A proline in a target loop sits at the heart of this site, flanked by hydrophobic side chains, an arginine-bearing helix and the C-terminal tail. The target is an addiction module toxin of the RelE/StbE family from Alphaproteobacteria, and the binder is an antibody Fv. All structures and effects on binding are computed, and none has been tested experimentally.

Target sequence: MRIRATSSAERDLVGIRRYISVDNPRAAQRVVGRIRSSAMRLVDQPEIGRPGERDGTREWVVSGLPYIIVYRVDWTRAEIVLLNVFHGAQDR

Starting antibody: VH: EVHLQQSGPELVKPGASVKMSCKTSGYTFTDFMMHWMKQSHGKSLEWIGGIITLLDVPTYNQKFKVRATLTVGRSSSTAYMDLRSLTSEDSAVYYCVRVDQESLFAFDVWGAGTTVTVSS VL: DIVLTQSPGSLTVSLGQRATISCRASESVTSNGFTFMHWYQQKPGQSPKLLIYRASTLAFGIPARFNGSGSGTDFALTINPVEADDVATYFCQQSLKLPLTFGGGTKLEIK

Predicted starting complex, target first:
Amino acid sequence: MRIRATSSAERDLVGIRRYISVDNPRAAQRVVGRIRSSAMRLVDQPEIGRPGERDGTREWVVSGLPYIIVYRVDWTRAEIVLLNVFHGAQDR
Amino acid sequence: EVHLQQSGPELVKPGASVKMSCKTSGYTFTDFMMHWMKQSHGKSLEWIGGIITLLDVPTYNQKFKVRATLTVGRSSSTAYMDLRSLTSEDSAVYYCVRVDQESLFAFDVWGAGTTVTVSS
Amino acid sequence: DIVLTQSPGSLTVSLGQRATISCRASESVTSNGFTFMHWYQQKPGQSPKLLIYRASTLAFGIPARFNGSGSGTDFALTINPVEADDVATYFCQQSLKLPLTFGGGTKLEIK
């Protein structure tokens, strides 16, 4: 399976990077890299996330980081579709 | 059992610094963020900042950014807050709190608090 | 900053009655169908304890007489029936935007 991010998920990641970069540009790169590497777990275990609050979605907690990945599995296209990356305390 | 053990009370003079600790047990320290709150007597809670314990990456409330420093000792499962240039307005109870991502970042476990008294 | 305004500031009820505490946010704390509003109980001399998260979900070990409701900017905590153990100050808190903010608190007393 391959991972695809929606434009909404990409905007979330850009926002996370921008927010952290204000105070710590090197940490911003590490955090976004850790989120992307954690999401790669979904390639091997597409159903590891719990069923999400929105129908047809799943939620994958990024252990040790303040992020939840919301995604869906498209079995027809063999894709993991990242819908959002929530950070409860980010600006915007 | 999850437990956050905070350091004892501090009595200090204006202009001093304090460094308080929050030793954790009963869970994997790096799986959760740690946040710090201030509560002045009879008042509500004020967020000071939080730290990603896994990566040692802090985020601060701008009100406290100049005077507060959040750090961790991962090998001892302990979070620290250093608060500098204290005034009488800093007299308060300070809490460390664990953050739960699945609850959309609610504060699910609280320490008992460290009382800081600043007197001349 | 998102300002959370609680009302009333204090509330006195009889045992067995219903208590309702409101929290109004200065801007929506609901984003993408998720609500970043939480409630805490602080008994005298104690640290706060999580009661309700995501506006309406009971935290572990919290009795069903506590109920949370609302979305967007308007939220309520209802205690029914009120018991003696409920004497405390109650705070709402938002986790959507930095800085994280709390309501001013509501003291519940029993006559």

Antibody residues carry the prefix H: (heavy) or L: (light) and are numbered sequentially along each chain; target residues have no prefix. Each variant is compared with the baseline, the best design up to that point.

The first variant combines H:Leu104Pro and H:Phe105Tyr in CDR-H3. The leucine grazes Ile68, and the phenylalanine rests on Pro66, Ile68, His87 and Gly88. Following these mutations, predicted binding is enhanced, and both enter the baseline. The proline packs against Val61, Pro66, Ile68 and Gly88, while the tyrosine trades Ile68 for Ala89. A stiffer loop that covers the hydrophobic patch may explain the gain, though neither mutation is isolated.

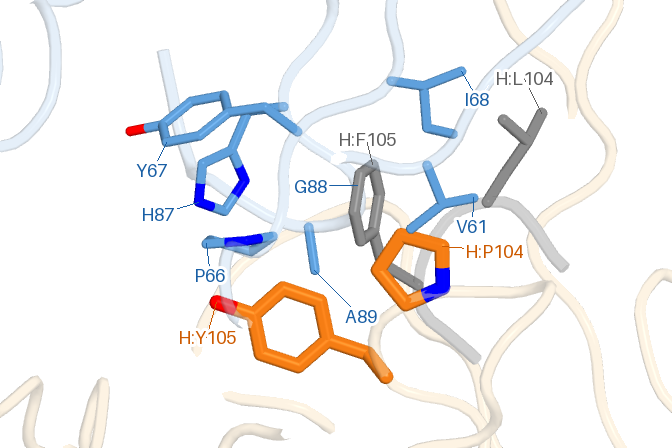
H:Leu104Pro and H:Phe105Tyr near Val61, Pro66, Ile68 and His87, with old side chains gray, new ones orange and target residues blue. Dashes in these pictures mark polar contacts in a single prediction; the text follows the consensus of the predictions, so the two can differ.

H:Asp31His and H:Leu54Tyr replace an aspartate whose backbone hydrogen-bonds to Ser63 and Gly64 and a leucine lying against Arg34. The computed verdict is detrimental. The histidine keeps both bonds and the tyrosine adds Leu65, but H:Ile52 loses Pro66 and H:Leu55 loses Val31. The larger ring may displace its CDR-H2 neighbors.

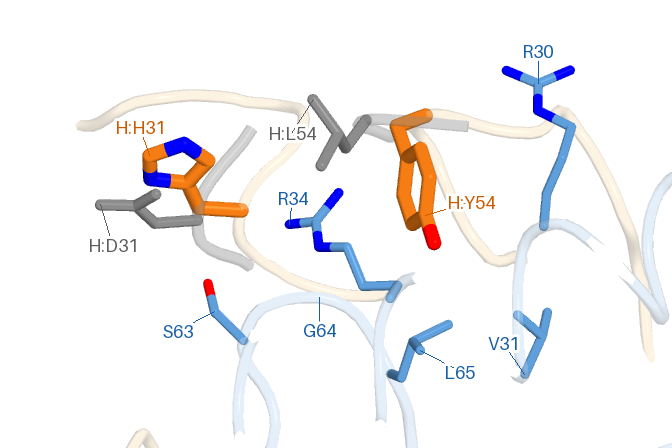
H:Asp31His and H:Leu54Tyr beside Arg34, Ser63, Gly64 and Leu65.

H:Ile52Arg and H:Leu55Phe alter CDR-H2, where the isoleucine covers Leu65 and Pro66, and the leucine touches Val31 and bonds through its backbone to Arg30. Once both are in the sequence, affinity is expected to be far lower. No reliable binding arrangement emerges. Burying a positive charge near the helix arginines is a plausible cause, as is crowding by the phenylalanine.

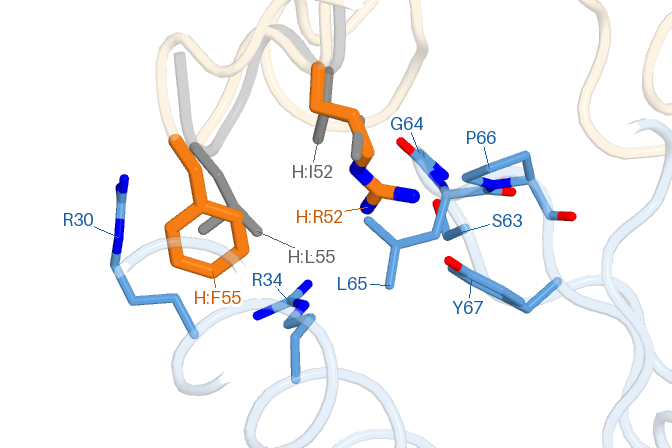
H:Ile52Arg and H:Leu55Phe, overlaid on the baseline pose, near Arg30, Arg34, Leu65 and Pro66.

L:Leu98Trp changes a CDR-L3 residue that contacts Ala89 and Gln90 and shares a backbone hydrogen bond with Ala89. This mutation is predicted to make the antibody bind much worse. The complex cannot be modeled with confidence, which suggests that a rigid indole is too bulky beside the tail.

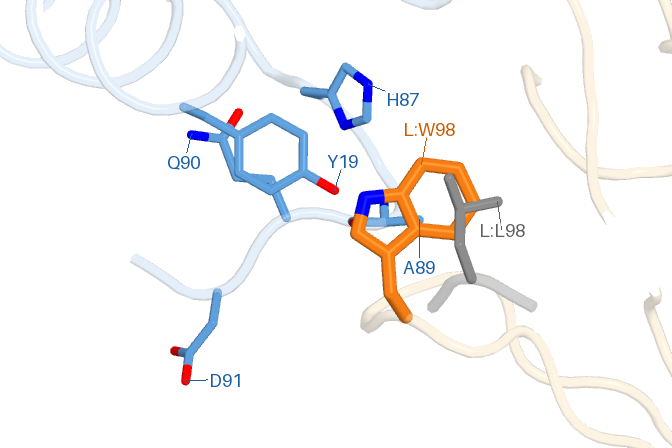
L:Leu98Trp near Tyr19, Ala89, Gln90 and Asp91.

L:Asn32Asp affects a CDR-L1 asparagine resting on Phe86. In its presence, modeled binding appears diminished. The aspartate only grazes Phe86, perhaps because a carboxylate is costlier than a neutral amide to shield from water against an aromatic ring.

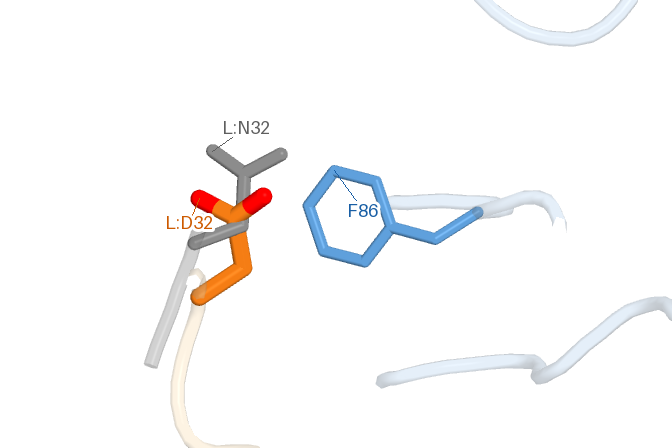
L:Asn32Asp next to Phe86.

H:Tyr105Ile and L:Ser95Lys replace the tyrosine spanning Pro66 and His87 to Ala89, and a serine at the edge of Gly88 and Ala89. Following these mutations, predicted binding is sharply reduced, and the antibody has no dependable placement. Losing the flat ring, forcing a long charged side chain against the tail, or both could be responsible.

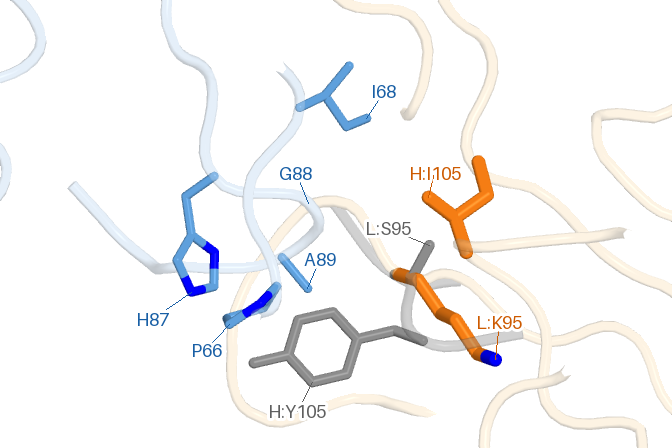
H:Tyr105Ile and L:Ser95Lys, overlaid on the baseline pose, near Pro66, His87, Gly88 and Ala89.

H:Tyr105Trp and L:Ser95Gln revisit the same pair of residues facing Gly88 and Ala89. The variant is computed to be detrimental. The tryptophan reaches Tyr67, Ile68 and Phe86 but leaves Ala89, which bonds to the glutamine backbone. Meanwhile, H:Pro104 loses Gly88 and L:Phe34 loses Ile68. Space here may be limited, since both variants that enlarge L:Ser95 and replace the tyrosine fare worse.

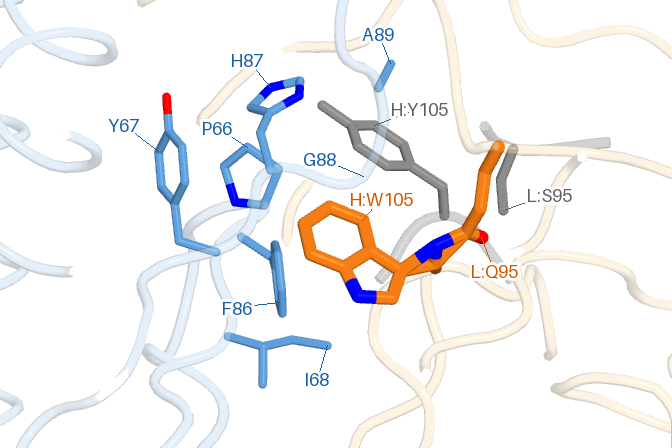
H:Tyr105Trp and L:Ser95Gln among Pro66, Tyr67, Ile68, Phe86 and Ala89.

H:Glu102Thr replaces a CDR-H3 glutamate that forms a salt bridge with Arg50. With threonine in the sequence, expected affinity is essentially unchanged, and the baseline stands. The new side chain merely brushes Arg50 and Val61, so the bridge probably contributes little net stability.

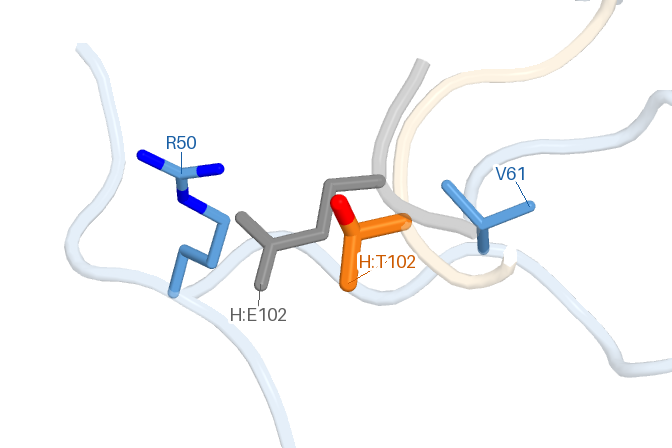
H:Glu102Thr near Arg50 and Val61.

L:Phe34Leu changes a CDR-L1 ring lying against Glu59, Ile68, Val70 and Phe86. The antibody is predicted to bind no differently, and the mutation is not kept. The leucine gives up that packing and makes a backbone hydrogen bond to Glu53, suggesting that the ring is dispensable.

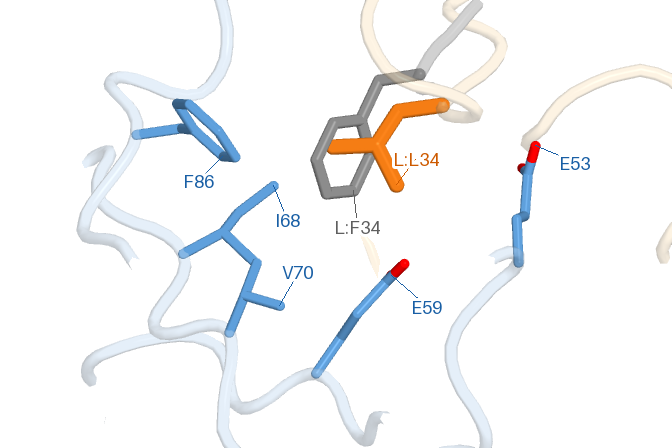
L:Phe34Leu among Glu53, Glu59, Ile68, Val70 and Phe86.

L:Gly33Pro and L:Leu98Met replace a glycine that skims Glu53 and the leucine on Ala89 and Gln90. In their presence, modeled binding appears unaffected, and neither is retained. The proline meets Glu53 and Phe86, though L:Asn32 loses Phe86, and the methionine contacts Ala89 and Asp91. Flexible, nonpolar methionine may be an adequate stand-in for leucine.

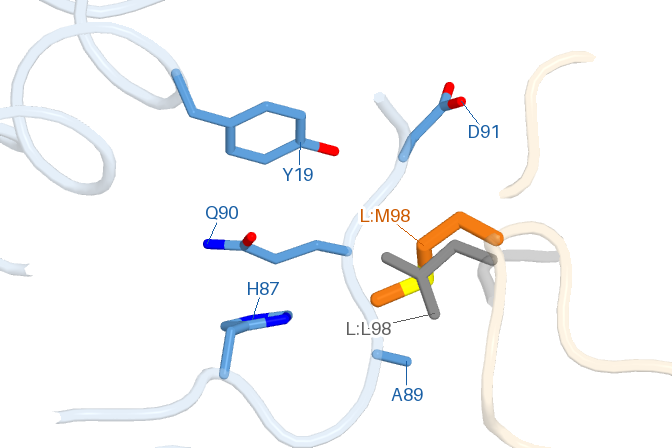
L:Leu98Met near Tyr19, Ala89, Gln90 and Asp91.

L:Leu96Ser alters a CDR-L3 leucine in only marginal contact with Ala89 and Gln90. Following this mutation, predicted binding is enhanced, and the serine joins the baseline. Its backbone hydrogen-bonds to that of Gln90. Removing an underused hydrophobic side chain may let the loop settle against the tail.

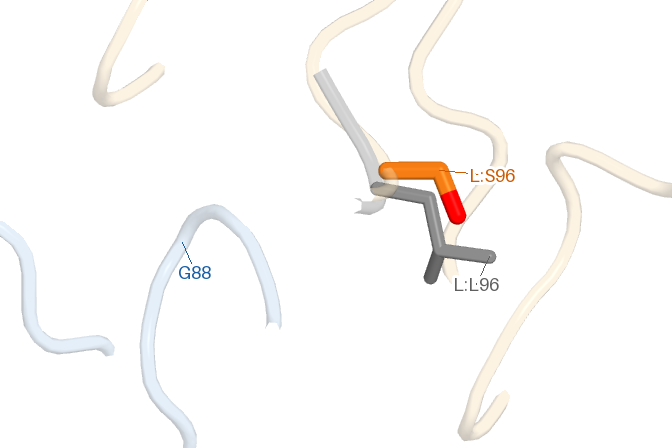
L:Leu96Ser near Gly88.

L:Gly33His and L:Leu98Glu replace the glycine near Glu53 and the leucine, which now packs only on Ala89. The computed verdict is detrimental. The histidine lies against Glu53, while the glutamate makes a backbone bond to Ala89 without packing on it. Lost nonpolar contact and a negative charge near Asp91 could explain the result, but the histidine may also contribute.

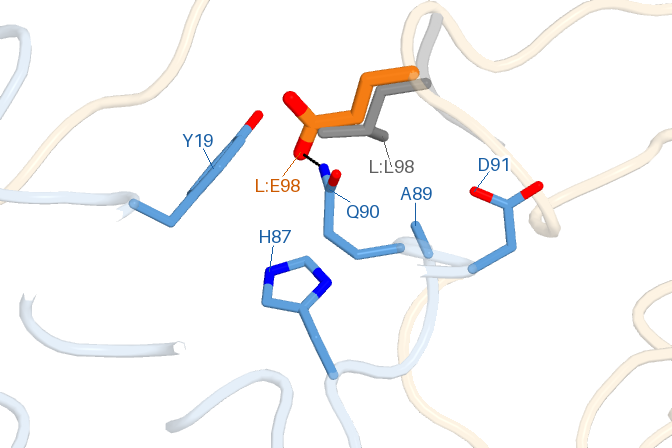
L:Leu98Glu near Tyr19, Ala89, Gln90 and Asp91.

H:Glu102Ser returns to the glutamate paired with Arg50. Once serine is in place, affinity is expected to stay about the same, so the baseline is kept. The serine only grazes Val61, again implying that the salt bridge is expendable.

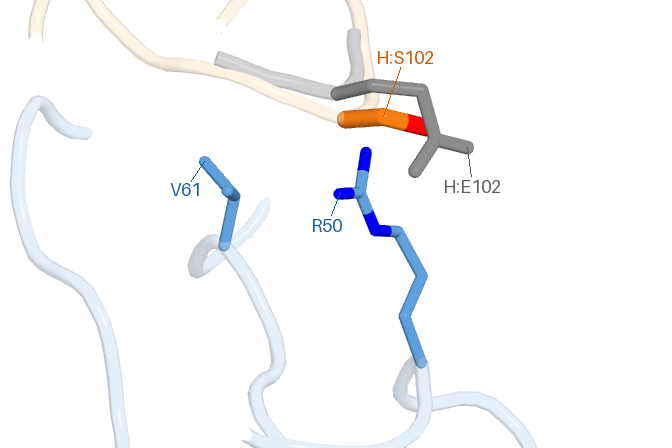
H:Glu102Ser near Arg50 and Val61.

H:Glu102Asp and L:Phe36Val shorten that same partner of Arg50 and a CDR-L1 phenylalanine resting on Gly88. Together they are predicted to make the antibody bind better, and both are carried forward. The aspartate forms no salt bridge, and the valine has no lasting target contact. However, L:Ser31 gains a hydrogen bond to the Gly88 backbone and L:Arg54 packs against Arg50, while L:Phe34 leaves Ile68 and Phe86. Because other short replacements for H:Glu102 are neutral, repositioning of CDR-L1 around the smaller valine is a plausible but untested explanation.

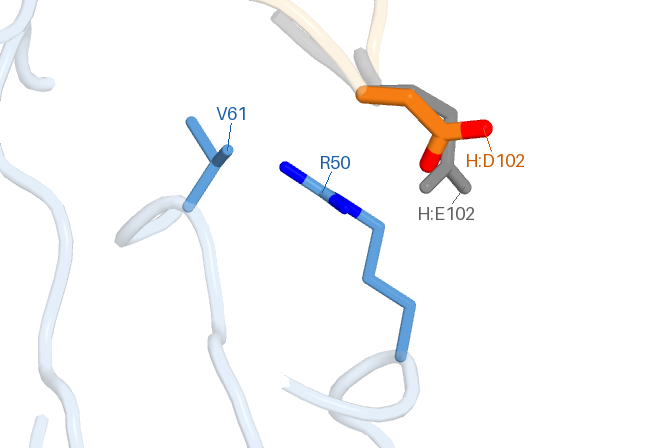
H:Glu102Asp near Arg50 and Val61.

L:Thr30Ser trims a CDR-L1 threonine with no persistent target contact. In its presence, modeled binding appears unaffected, and the threonine stays. The serine just reaches Asp91, consistent with a peripheral position.

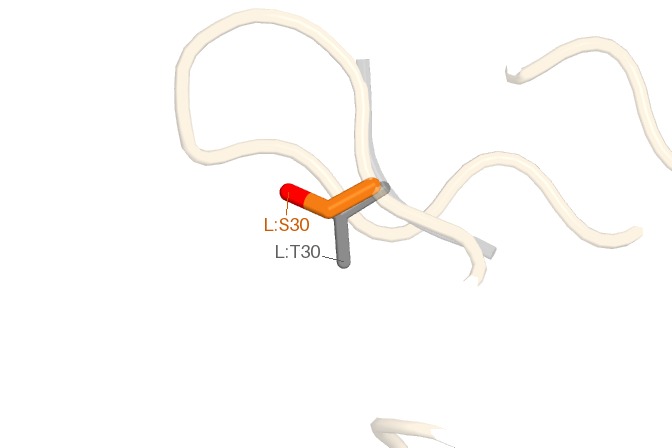
L:Thr30Ser, with no target residue close enough to be drawn.

The best design carries H:Glu102Asp, H:Leu104Pro, H:Phe105Tyr, L:Phe36Val and L:Leu96Ser. It is predicted to bind far better than the starting antibody, and its interface is modeled with confidence.

Final antibody: VH: EVHLQQSGPELVKPGASVKMSCKTSGYTFTDFMMHWMKQSHGKSLEWIGGIITLLDVPTYNQKFKVRATLTVGRSSSTAYMDLRSLTSEDSAVYYCVRVDQDSPYAFDVWGAGTTVTVSS VL: DIVLTQSPGSLTVSLGQRATISCRASESVTSNGFTVMHWYQQKPGQSPKLLIYRASTLAFGIPARFNGSGSGTDFALTINPVEADDVATYFCQQSSKLPLTFGGGTKLEIK

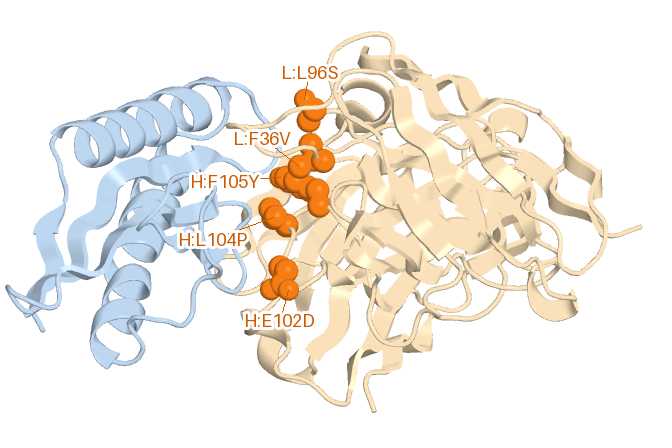
The final complex, with the target pale blue, the antibody pale orange and side chains that differ from the start as orange spheres.

For this target, the predictions favor nonpolar coverage of the patch around Pro66. H:Met33 and H:Ile52 pack on the proline, compact H:Pro104 spans Val61, Pro66 and Ile68, and H:Tyr105 links Pro66 to the tail while hydrogen-bonding to His87. Aliphatic side chains at H:Leu54, H:Leu55 and H:Val57 suit the helix from Ala27 to Arg34, with H:Lys65 pairing with Asp23.

Along the tail, the predictions favor small polar residues and hydrogen bonds to the target backbone: L:Ser31 to Gly88, neutral L:Asn32 to His87, and the L:Lys97 backbone to Ala89. L:Ser95 and L:Ser96 appear best kept small, and L:Leu98 nonpolar and moderate in size. The salt bridge to Arg50 and the ring of L:Phe34 appear optional. The models argue against tryptophan in place of L:Leu98 and aspartate beside Phe86. Less certainly, since these mutations come in pairs, they also disfavor added bulk or charge in CDR-H2, a negative charge near Asp91, and exchanging H:Tyr105 for isoleucine or tryptophan.